Biochemist: The target is an acyl carrier protein from Alphaproteobacteria: MNIEEKIRTLITQNVGGVDGNAIPSDAILLEAGLDSLDTATVLLEVQEEFDITLPEGQENDFDTIAKMTKFVSNLLK

The starting antibody Fv, numbered sequentially along each chain, is: VH: EVQLVESGGGLIQPGGSLRLSCAASGLTISKYDMHWVRQAPGKGLEWVSVLLRSGSTYYADSVKGRFTISRNNSKNTLYLQMNSLRAEDTAIYYCAREEGYALSSWGQGTLVTVSS VL: DIQMTQSPSSVSASVGDRVTITCRASQGVGKLVAWYQQKPGKAPQLLIYALDFLWSGVPPRFSGSGSGTDFTLTITSLQPEDFASYYCQQSYSYPRLTFGGGTKVEIK

In silico complex, binder last:
């Protein structure tokens, strides 16, 4: 399974009224219809799905699907 | 806002013992993997030990069996018990918090000098 | 037992220069490399984590790159405040960490 596809699925599953597959990978999530609670929920689900811990205070490193995909890819062995 | 403050360093003779403390504020240490890293005078950084948030511990081979990492959650404090100290243990000892598989927050260090 | 061999051990450079510091791992470490800056008498500070992610507050003149066993920290326009020692670190063997031997950057 593709990391980006898993992240898009988590968005669809956890953010009401948002299709994760419709969001451009470089779109800032707050500008694509997710509020800050939605974004925090998605980041928690990414941490659970991939068994990783995201740094606190580095929100700009994870504010797009592309950045989250890259970060997860960099941490997996 | 995160602060880590080490204490308990000093001058000790070979074979002696010291306990280092790392008092934390702005974070709850039990939620993070916490590390000790040391630096001998004029030398580079050497990883010493980690206490995982799970409670599991790991040690560098150079200190295994002599050093024990622990924490007291109610005091939000990390410890390093150092026994059977040797001259090569002389260093500044830093505590650090892990984030993103890196050490994101460091204390200012406490100096341990082991000298006869 | 993953060793990180850092080079050069020191470099003299002028303000405005491009400085490149390399680190070689004794085995593949993926992208699990971080870089630290340490000024004299101070604790190390995180610059870069997960290969090429800049820690918050780090100026964009710092960048990380590499893959497999060969990794590079680049400072694209050296500033007076960049006079420091720099360390790479692998976490592929996490929870065990290994640091490089350090590179001292001196301003000419």
């Amino acid at each position: 399974m593709n990391i980006e596809e898993k992240i898009r699925t988590l968005i669809t599953q956890n953010v009401g009224g948002v299709d994760g597959n419709a969001i451009p990978s470089d779109a800032i999530l707050l500008e694509a219809g997710l509020d800050s609670l939605d974004t925090a929920t998605v980041l928690l689900e990414v941490q659970e799905e991939f068994d990783i811990t995201l740094p606190e205070g580095q929100e700009n490193d994870f504010d797009t699907i592309a950045k989250m995909t890259k970060f997860v890819s960099n941490l997996l062995k | 806002e995160v602060q880590l403050v080490e204490s308990g360093g000093g001058l000790i003779q070979p074979g002696g013992s010291l306990r280092l403390s790392c008092a934390a504020s702005g974070l709850t240490i039990s939620k993070y993997d916490m590390h000790w890293v040391r630096q001998a005078p004029g030398k580079g950084l050497e990883w010493v030990s980690v206490l995982l948030r799970s409670g599991s511990t790991y040690y560098a081979d150079s200190v295994k069996g002599r050093f024990t990492i622990s924490r007291n959650n109610s005091k939000n404090t990390l410890y390093l018990q150092m026994n059977s100290l040797r001259a090569e243990d002389t260093a500044i000892y830093y505590c650090a918090r892990e984030e993103g598989y890196a050490l994101s927050s460091w204390g200012q260090g406490t100096l341990v000098t082991v000298s006869s | 037992d993953i060793q990180m061999t850092q080079s050069p051990s020191s470099v003299s450079a002028s303000v405005g220069d491009r400085v490149t510091i390399t680190c070689r791992a004794s085995q593949g470490v993926g992208k699990l490399v971080a870089w630290y800056q340490q000024k004299p008498g101070k604790a190390p500070q995180l610059l870069i984590y997960a290969l090429d992610f800049l820690w918050s507050g780090v100026p964009p003149r710092f960048s990380g790159s590499g893959s497999g066993t060969d990794f590079t920290l680049t400072i694209t326009s050296l500033q007076p405040e960049d006079f420091a020692s720099y360390y790479c670190q692998q976490s592929y063997s996490y929870p065990r960490l290994t640091f490089g031997g350090g590179t001292k950057v001196e301003i000419k």

Structural biologist: Every structure and binding effect here is computed, and none is measured.

Biochemist: What does VL p.Tyr49Asp do to the interaction with the target?

Structural biologist: It is predicted to loosen it greatly. This framework tyrosine rests against target Pro55 and Phe71 and hydrogen-bonds to target Asp61. Aspartate keeps no lasting contact, and the Fv docks differently. A short acid probably suits neither the hydrophobic patch nor the acid beside it. The starting design remains our template, the best so far.

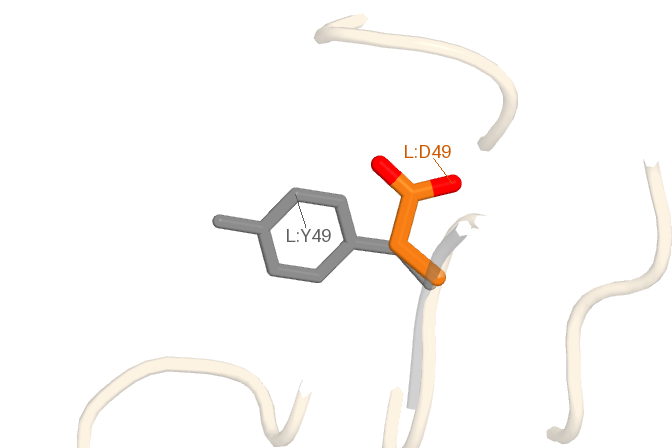
VL p.Tyr49Asp, with the old side chain gray and the new orange; target residues, blue elsewhere, are too distant to draw. Throughout, dashed lines are the polar contacts of just the one model drawn; the discussion ignores those that don't recur across predictions.

Biochemist: Is binding stronger or weaker with VL p.Phe53Lys?

Structural biologist: Much weaker, by prediction. The CDR-L2 phenylalanine lies against target Asp61, Lys70 and Phe71, while the variant has no reliable docking. Lysine presumably sacrifices aromatic packing and brings positive charge near target Lys70.

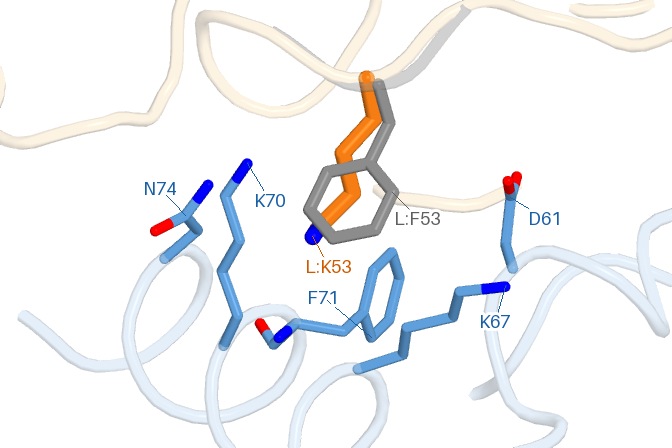
VL p.Phe53Lys with target Asp61, Lys70 and Phe71.

Biochemist: True or false: VH p.Tyr32His with VH p.Glu99His would favor binding.

Structural biologist: False; they are predicted to disfavor it strongly. In CDR-H1, Tyr32 touches and hydrogen-bonds to target Glu56. In CDR-H3, Glu99 meets target Pro55 and bonds to the target's Glu56 backbone, despite the like charges. No convincing complex emerges with the histidines, so lost contacts may outweigh any relief of repulsion.

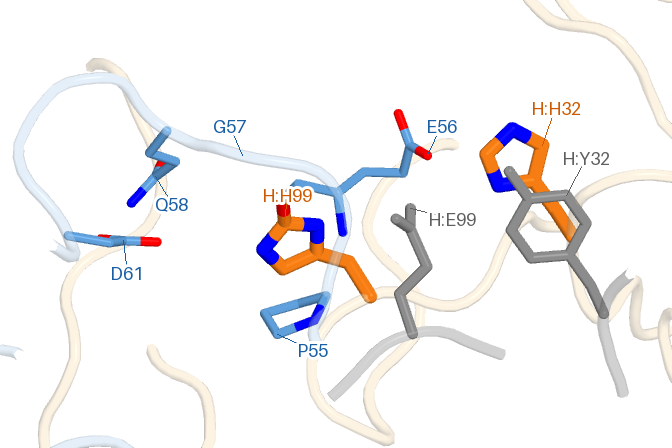
VH p.Tyr32His and p.Glu99His with target Pro55 and Glu56.

Biochemist: Is VH p.Tyr101Trp with VL p.Tyr49Val favorable or unfavorable?

Structural biologist: Very unfavorable in the model, with no dependable placement. Tyr101 in CDR-H3 normally leans on target Leu75. Tryptophan adds bulk there, while valine lacks the reach and hydroxyl of VL Tyr49. This step cannot separate their effects.

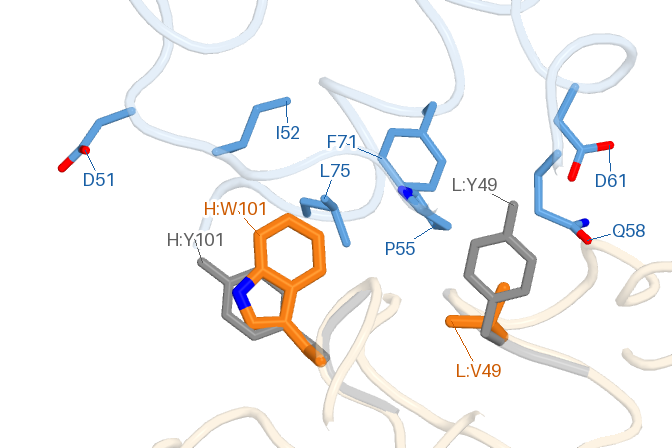
VH p.Tyr101Trp and VL p.Tyr49Val with target Pro55, Asp61, Phe71 and Leu75.

Biochemist: What's the likely effect of VL p.Leu32Tyr with VL p.Tyr49Asp?

Structural biologist: A large predicted loss. Leu32 in CDR-L1 sits against target Leu75 and Lys77, and the variant's docking is uncertain. The aspartate is already damaging alone, so we learn little about the new tyrosine.

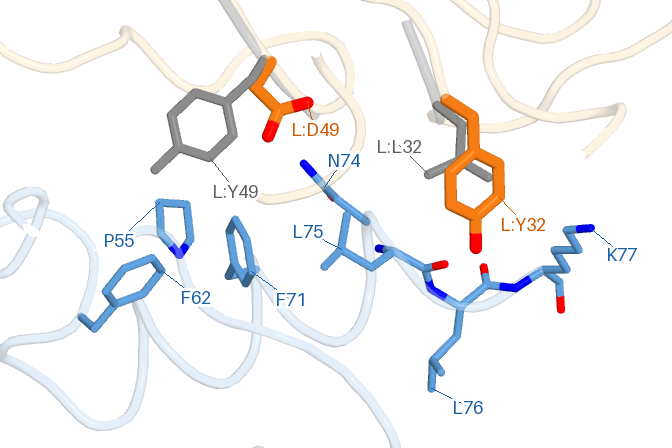
VL p.Leu32Tyr and p.Tyr49Asp with target Pro55, Phe71, Leu75 and Lys77.

Biochemist: If built, would VH p.Tyr101Trp alone beat the template?

Structural biologist: Probably not; it is expected to fall far short. The tyrosine's contact with target Leu75 gives way to an unresolved complex. The larger ring may not fit, even beside a hydrophobic partner.

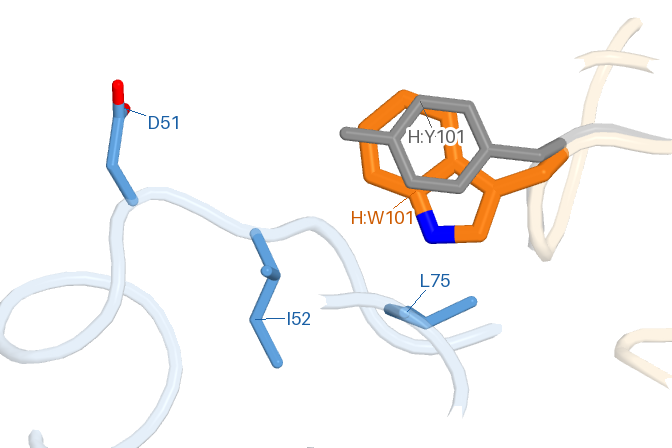
VH p.Tyr101Trp with target Asp51, Ile52 and Leu75.

Biochemist: What do VL p.Tyr49Trp and VL p.Leu51Arg do to the interaction?

Structural biologist: They loosen it sharply in the prediction, leaving no clear binding mode. Leu51 in CDR-L2 only grazes target Asn74. Tryptophan may crowd target Pro55 and Phe71 and lose the bond to target Asp61, but the arginine could also contribute.

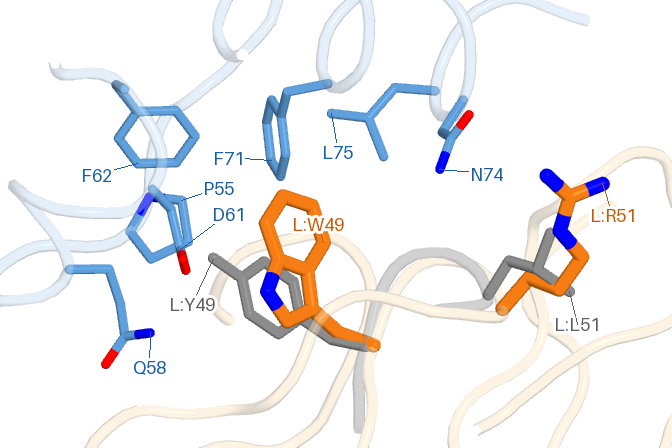
VL p.Tyr49Trp and p.Leu51Arg with target Pro55, Asp61, Phe71 and Asn74.

Biochemist: Stronger or weaker with VH p.Arg97Met and VL p.Phe53Met?

Structural biologist: Far weaker, as modelled, with no trustworthy docking. Methionine cannot replace the salt bridge from CDR-H3 Arg97 to target Glu56, and it lacks the flat face VL Phe53 offers target Phe71. Either loss could be responsible.

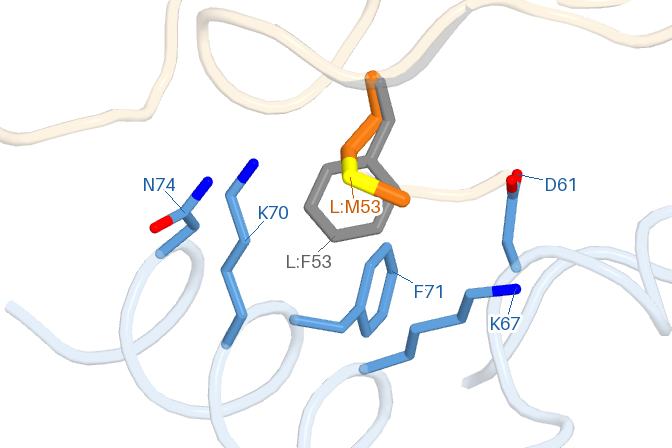
VL p.Phe53Met with target Asp61, Lys70 and Phe71.

Biochemist: True or false: VH p.Ala102Gly with VL p.Tyr94Phe would favor binding.

Structural biologist: False; predicted binding drops steeply. These CDR-H3 and CDR-L3 residues have no persistent target contact, yet the variant cannot be placed reliably. The contacts don't explain it, though altered loop shape might.

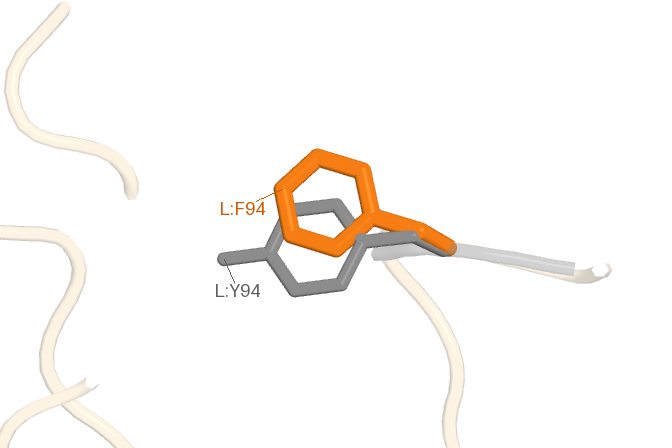
VL p.Tyr94Phe, with no target residue near enough to draw.

Biochemist: Is VL p.Tyr49His with VL p.Asp52Asn favorable or unfavorable?

Structural biologist: Strongly unfavorable by prediction, with the docking in doubt. Asp52 in CDR-L2 forms a salt bridge with target Lys70 and a hydrogen bond with target Asn74. Asparagine removes the charge, while histidine offers target Pro55 and Phe71 a smaller, more polar ring. Both may matter.

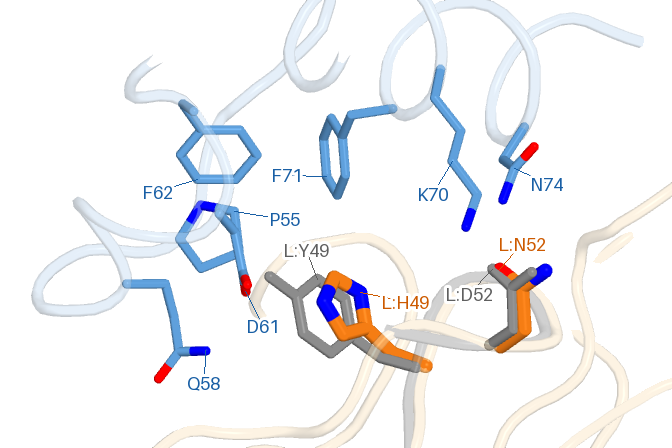
VL p.Tyr49His and p.Asp52Asn with target Pro55, Lys70, Phe71 and Asn74.

Biochemist: What's the likely effect of VL p.Leu32Trp?

Structural biologist: A large loss in computed binding. Leucine fits against target Leu75 and Lys77, whereas tryptophan yields no settled arrangement. The space is probably too tight for an indole.

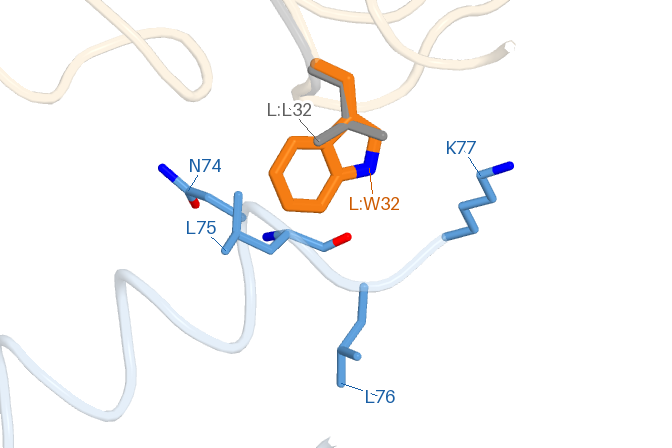
VL p.Leu32Trp with target Asn74, Leu75, Leu76 and Lys77.

Biochemist: Would VL p.Phe53His beat the template?

Structural biologist: Probably not; it is predicted to trail badly, with no credible complex. Histidine keeps a ring, but apparently cannot replace the packing against target Asp61, Lys70 and Phe71. Together with the lysine result, that suggests hydrophobic surface matters here.

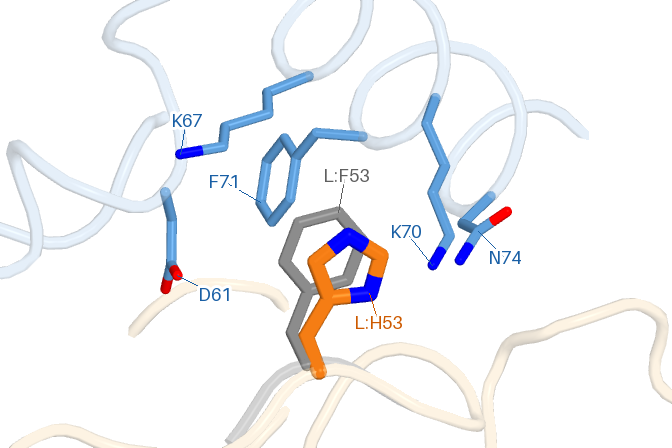
VL p.Phe53His with target Asp61, Lys70 and Phe71.

Biochemist: What do VL p.Val29Ile and VL p.Gly30Ser do to the interaction?

Structural biologist: They are predicted to tighten it. Neither original CDR-L1 residue holds a target contact, nor does the new isoleucine. The serine just brushes target Leu76, and VL Ala50 gains packing against target Phe71. The loop may settle more favorably, though neither swap can take sole credit. Both enter the template.

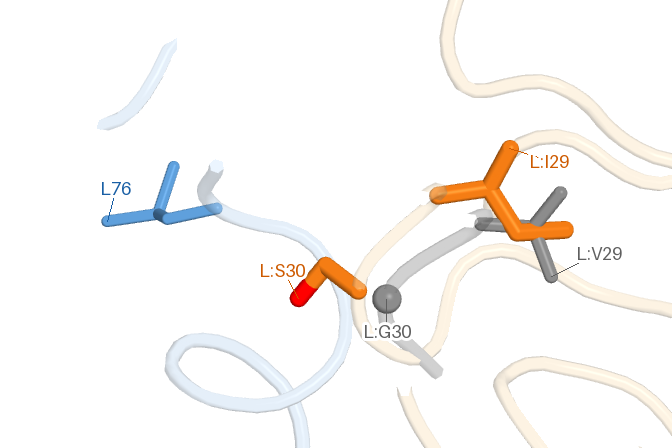
VL p.Val29Ile and p.Gly30Ser with target Leu76.

Biochemist: Stronger or weaker with VL p.Tyr49Phe?

Structural biologist: Much weaker than the new template in the prediction, and without a secure docking. Phenylalanine keeps the ring and removes only the hydroxyl. That points to the hydrogen bond with target Asp61 as important, consistent with every other replacement here.

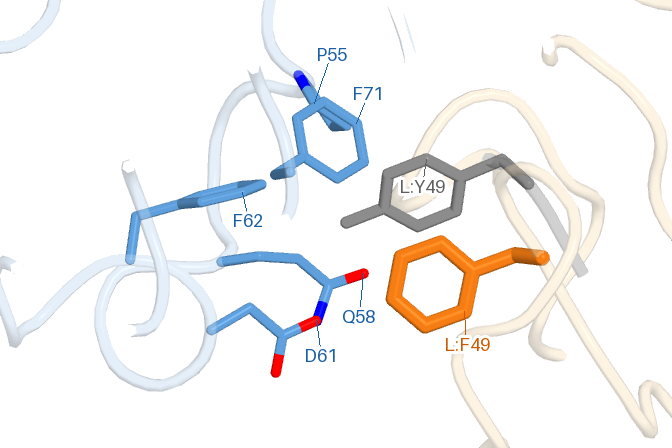
VL p.Tyr49Phe with target Pro55, Asp61 and Phe71.

Biochemist: True or false: VH p.Gly100Ala would favor binding.

Structural biologist: True, as modelled. The CDR-H3 glycine makes a backbone-to-backbone hydrogen bond with target Thr53. Alanine instead nestles against target Pro55 and Phe71, and VL Tyr49 gains contact with target Gln58. The methyl probably fills a small hydrophobic gap and may stiffen the loop. This swap joins the template.

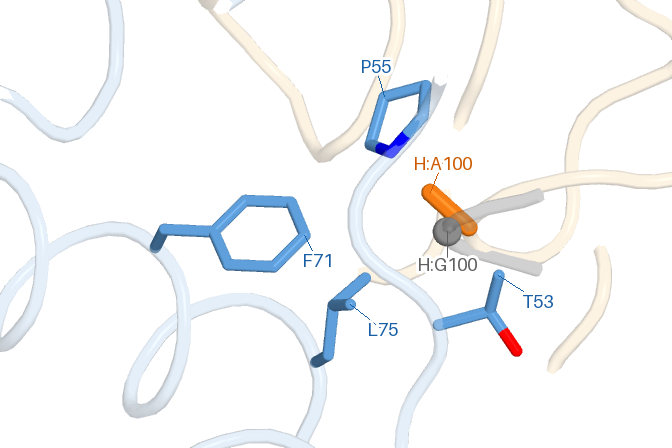
VH p.Gly100Ala with target Thr53, Pro55, Phe71 and Leu75.

Biochemist: Is VL p.Asp52Tyr with VL p.Tyr92Lys favorable or unfavorable?

Structural biologist: Highly unfavorable in the model, with no well-defined complex. The first swap removes the charge that pairs with target Lys70. Tyr92 in CDR-L3 lies against target Lys77 and bonds to it through its own backbone. Lysine could keep that backbone bond, but may repel its partner.

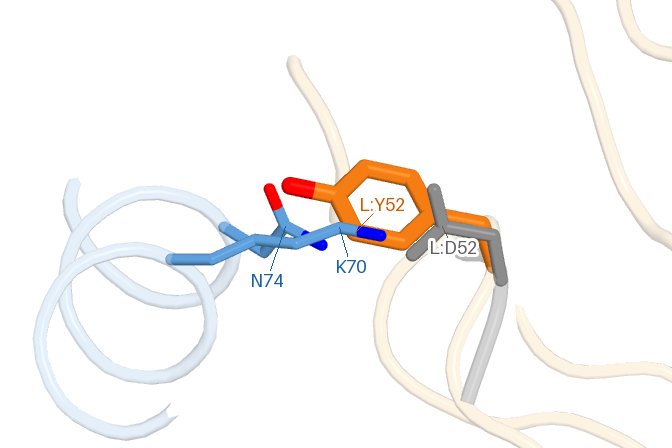
VL p.Asp52Tyr with target Lys70 and Asn74.

Biochemist: What's the likely effect of VL p.Arg96Leu?

Structural biologist: No real change is predicted. Neither side chain at this CDR-L3 position steadily engages the target. VH Ala100 picks up the backbone bond to target Thr53, with no evident net benefit. The template keeps its arginine.

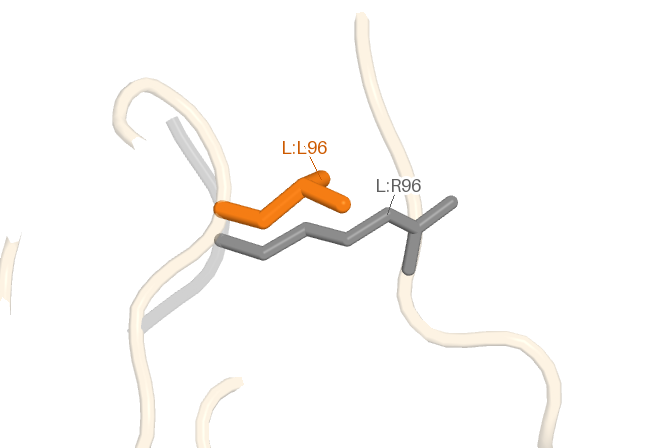
VL p.Arg96Leu, with no target residue close enough to show.

Biochemist: Would VH p.Ser104Thr with VL p.Ser56Leu beat the template?

Structural biologist: Most likely yes, according to the prediction. Position 104 in CDR-H3 has no stable target contact before or after. Position 56 in CDR-L2 bonds to target Gln58 through its backbone with either side chain. These contacts neither explain the gain nor assign it to one swap. Both are carried forward.

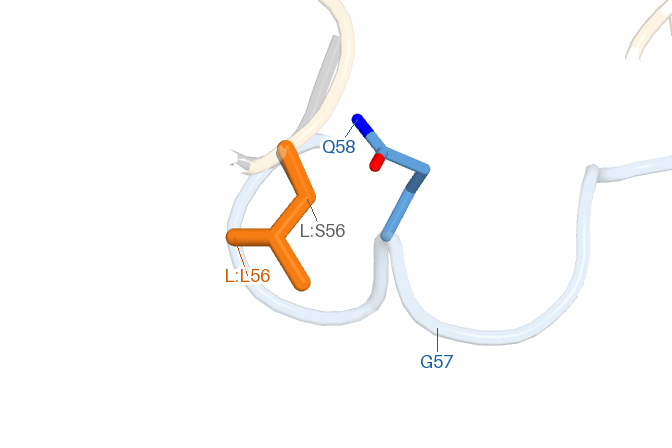
VL p.Ser56Leu with target Gly57 and Gln58.

Biochemist: Which design is best overall?

Structural biologist: The one combining VH p.Gly100Ala and p.Ser104Thr with VL p.Val29Ile, p.Gly30Ser and p.Ser56Leu. Its predicted binding is far better than the starting design's, and its interface is modelled with confidence. VH Ala100 has both its packing and the backbone bond to target Thr53, while VL Ser30 hydrogen-bonds to the backbone of target Leu76.

Its sequence is: VH: EVQLVESGGGLIQPGGSLRLSCAASGLTISKYDMHWVRQAPGKGLEWVSVLLRSGSTYYADSVKGRFTISRNNSKNTLYLQMNSLRAEDTAIYYCAREEAYALTSWGQGTLVTVSS VL: DIQMTQSPSSVSASVGDRVTITCRASQGISKLVAWYQQKPGKAPQLLIYALDFLWLGVPPRFSGSGSGTDFTLTITSLQPEDFASYYCQQSYSYPRLTFGGGTKVEIK

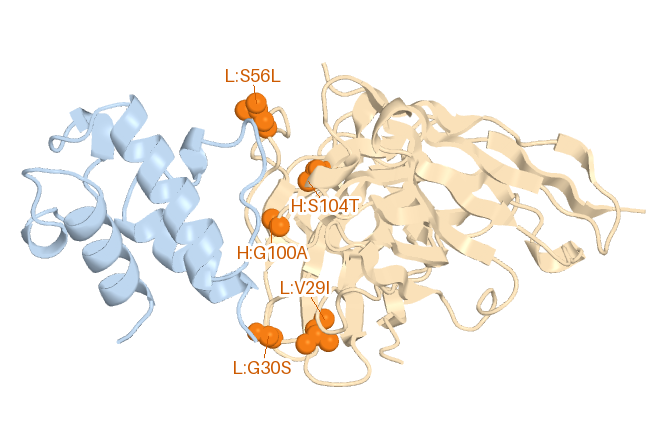
The whole final complex, with the target pale blue, the binder pale orange and side chains that differ from the start as orange spheres.

Biochemist: What does this target want from a binder?

Structural biologist: The predictions favor closely fitted cover for target Pro55, Phe71 and Leu75. That means tyrosine at VL 49, with its hydroxyl for target Asp61, a hydrophobic ring at VL 53, and a small alanine at VH 100. Leucine at VL 32 and tyrosine at VH 101 suit target Leu75.

Around that patch, they favor keeping VH Arg97 and Tyr32 against target Glu56, VH Glu99 against target Pro55, VL Asp52 against target Lys70, and VL Tyr92 against target Lys77, although that evidence comes only from paired swaps.

They disfavor tryptophan at VL 32 or VH 101, polar or charged replacements at VL 53, and every tested substitute for VL Tyr49. The predicted gains come from modest changes that leave the main contact side chains intact, but even mild swaps without target contact can be costly.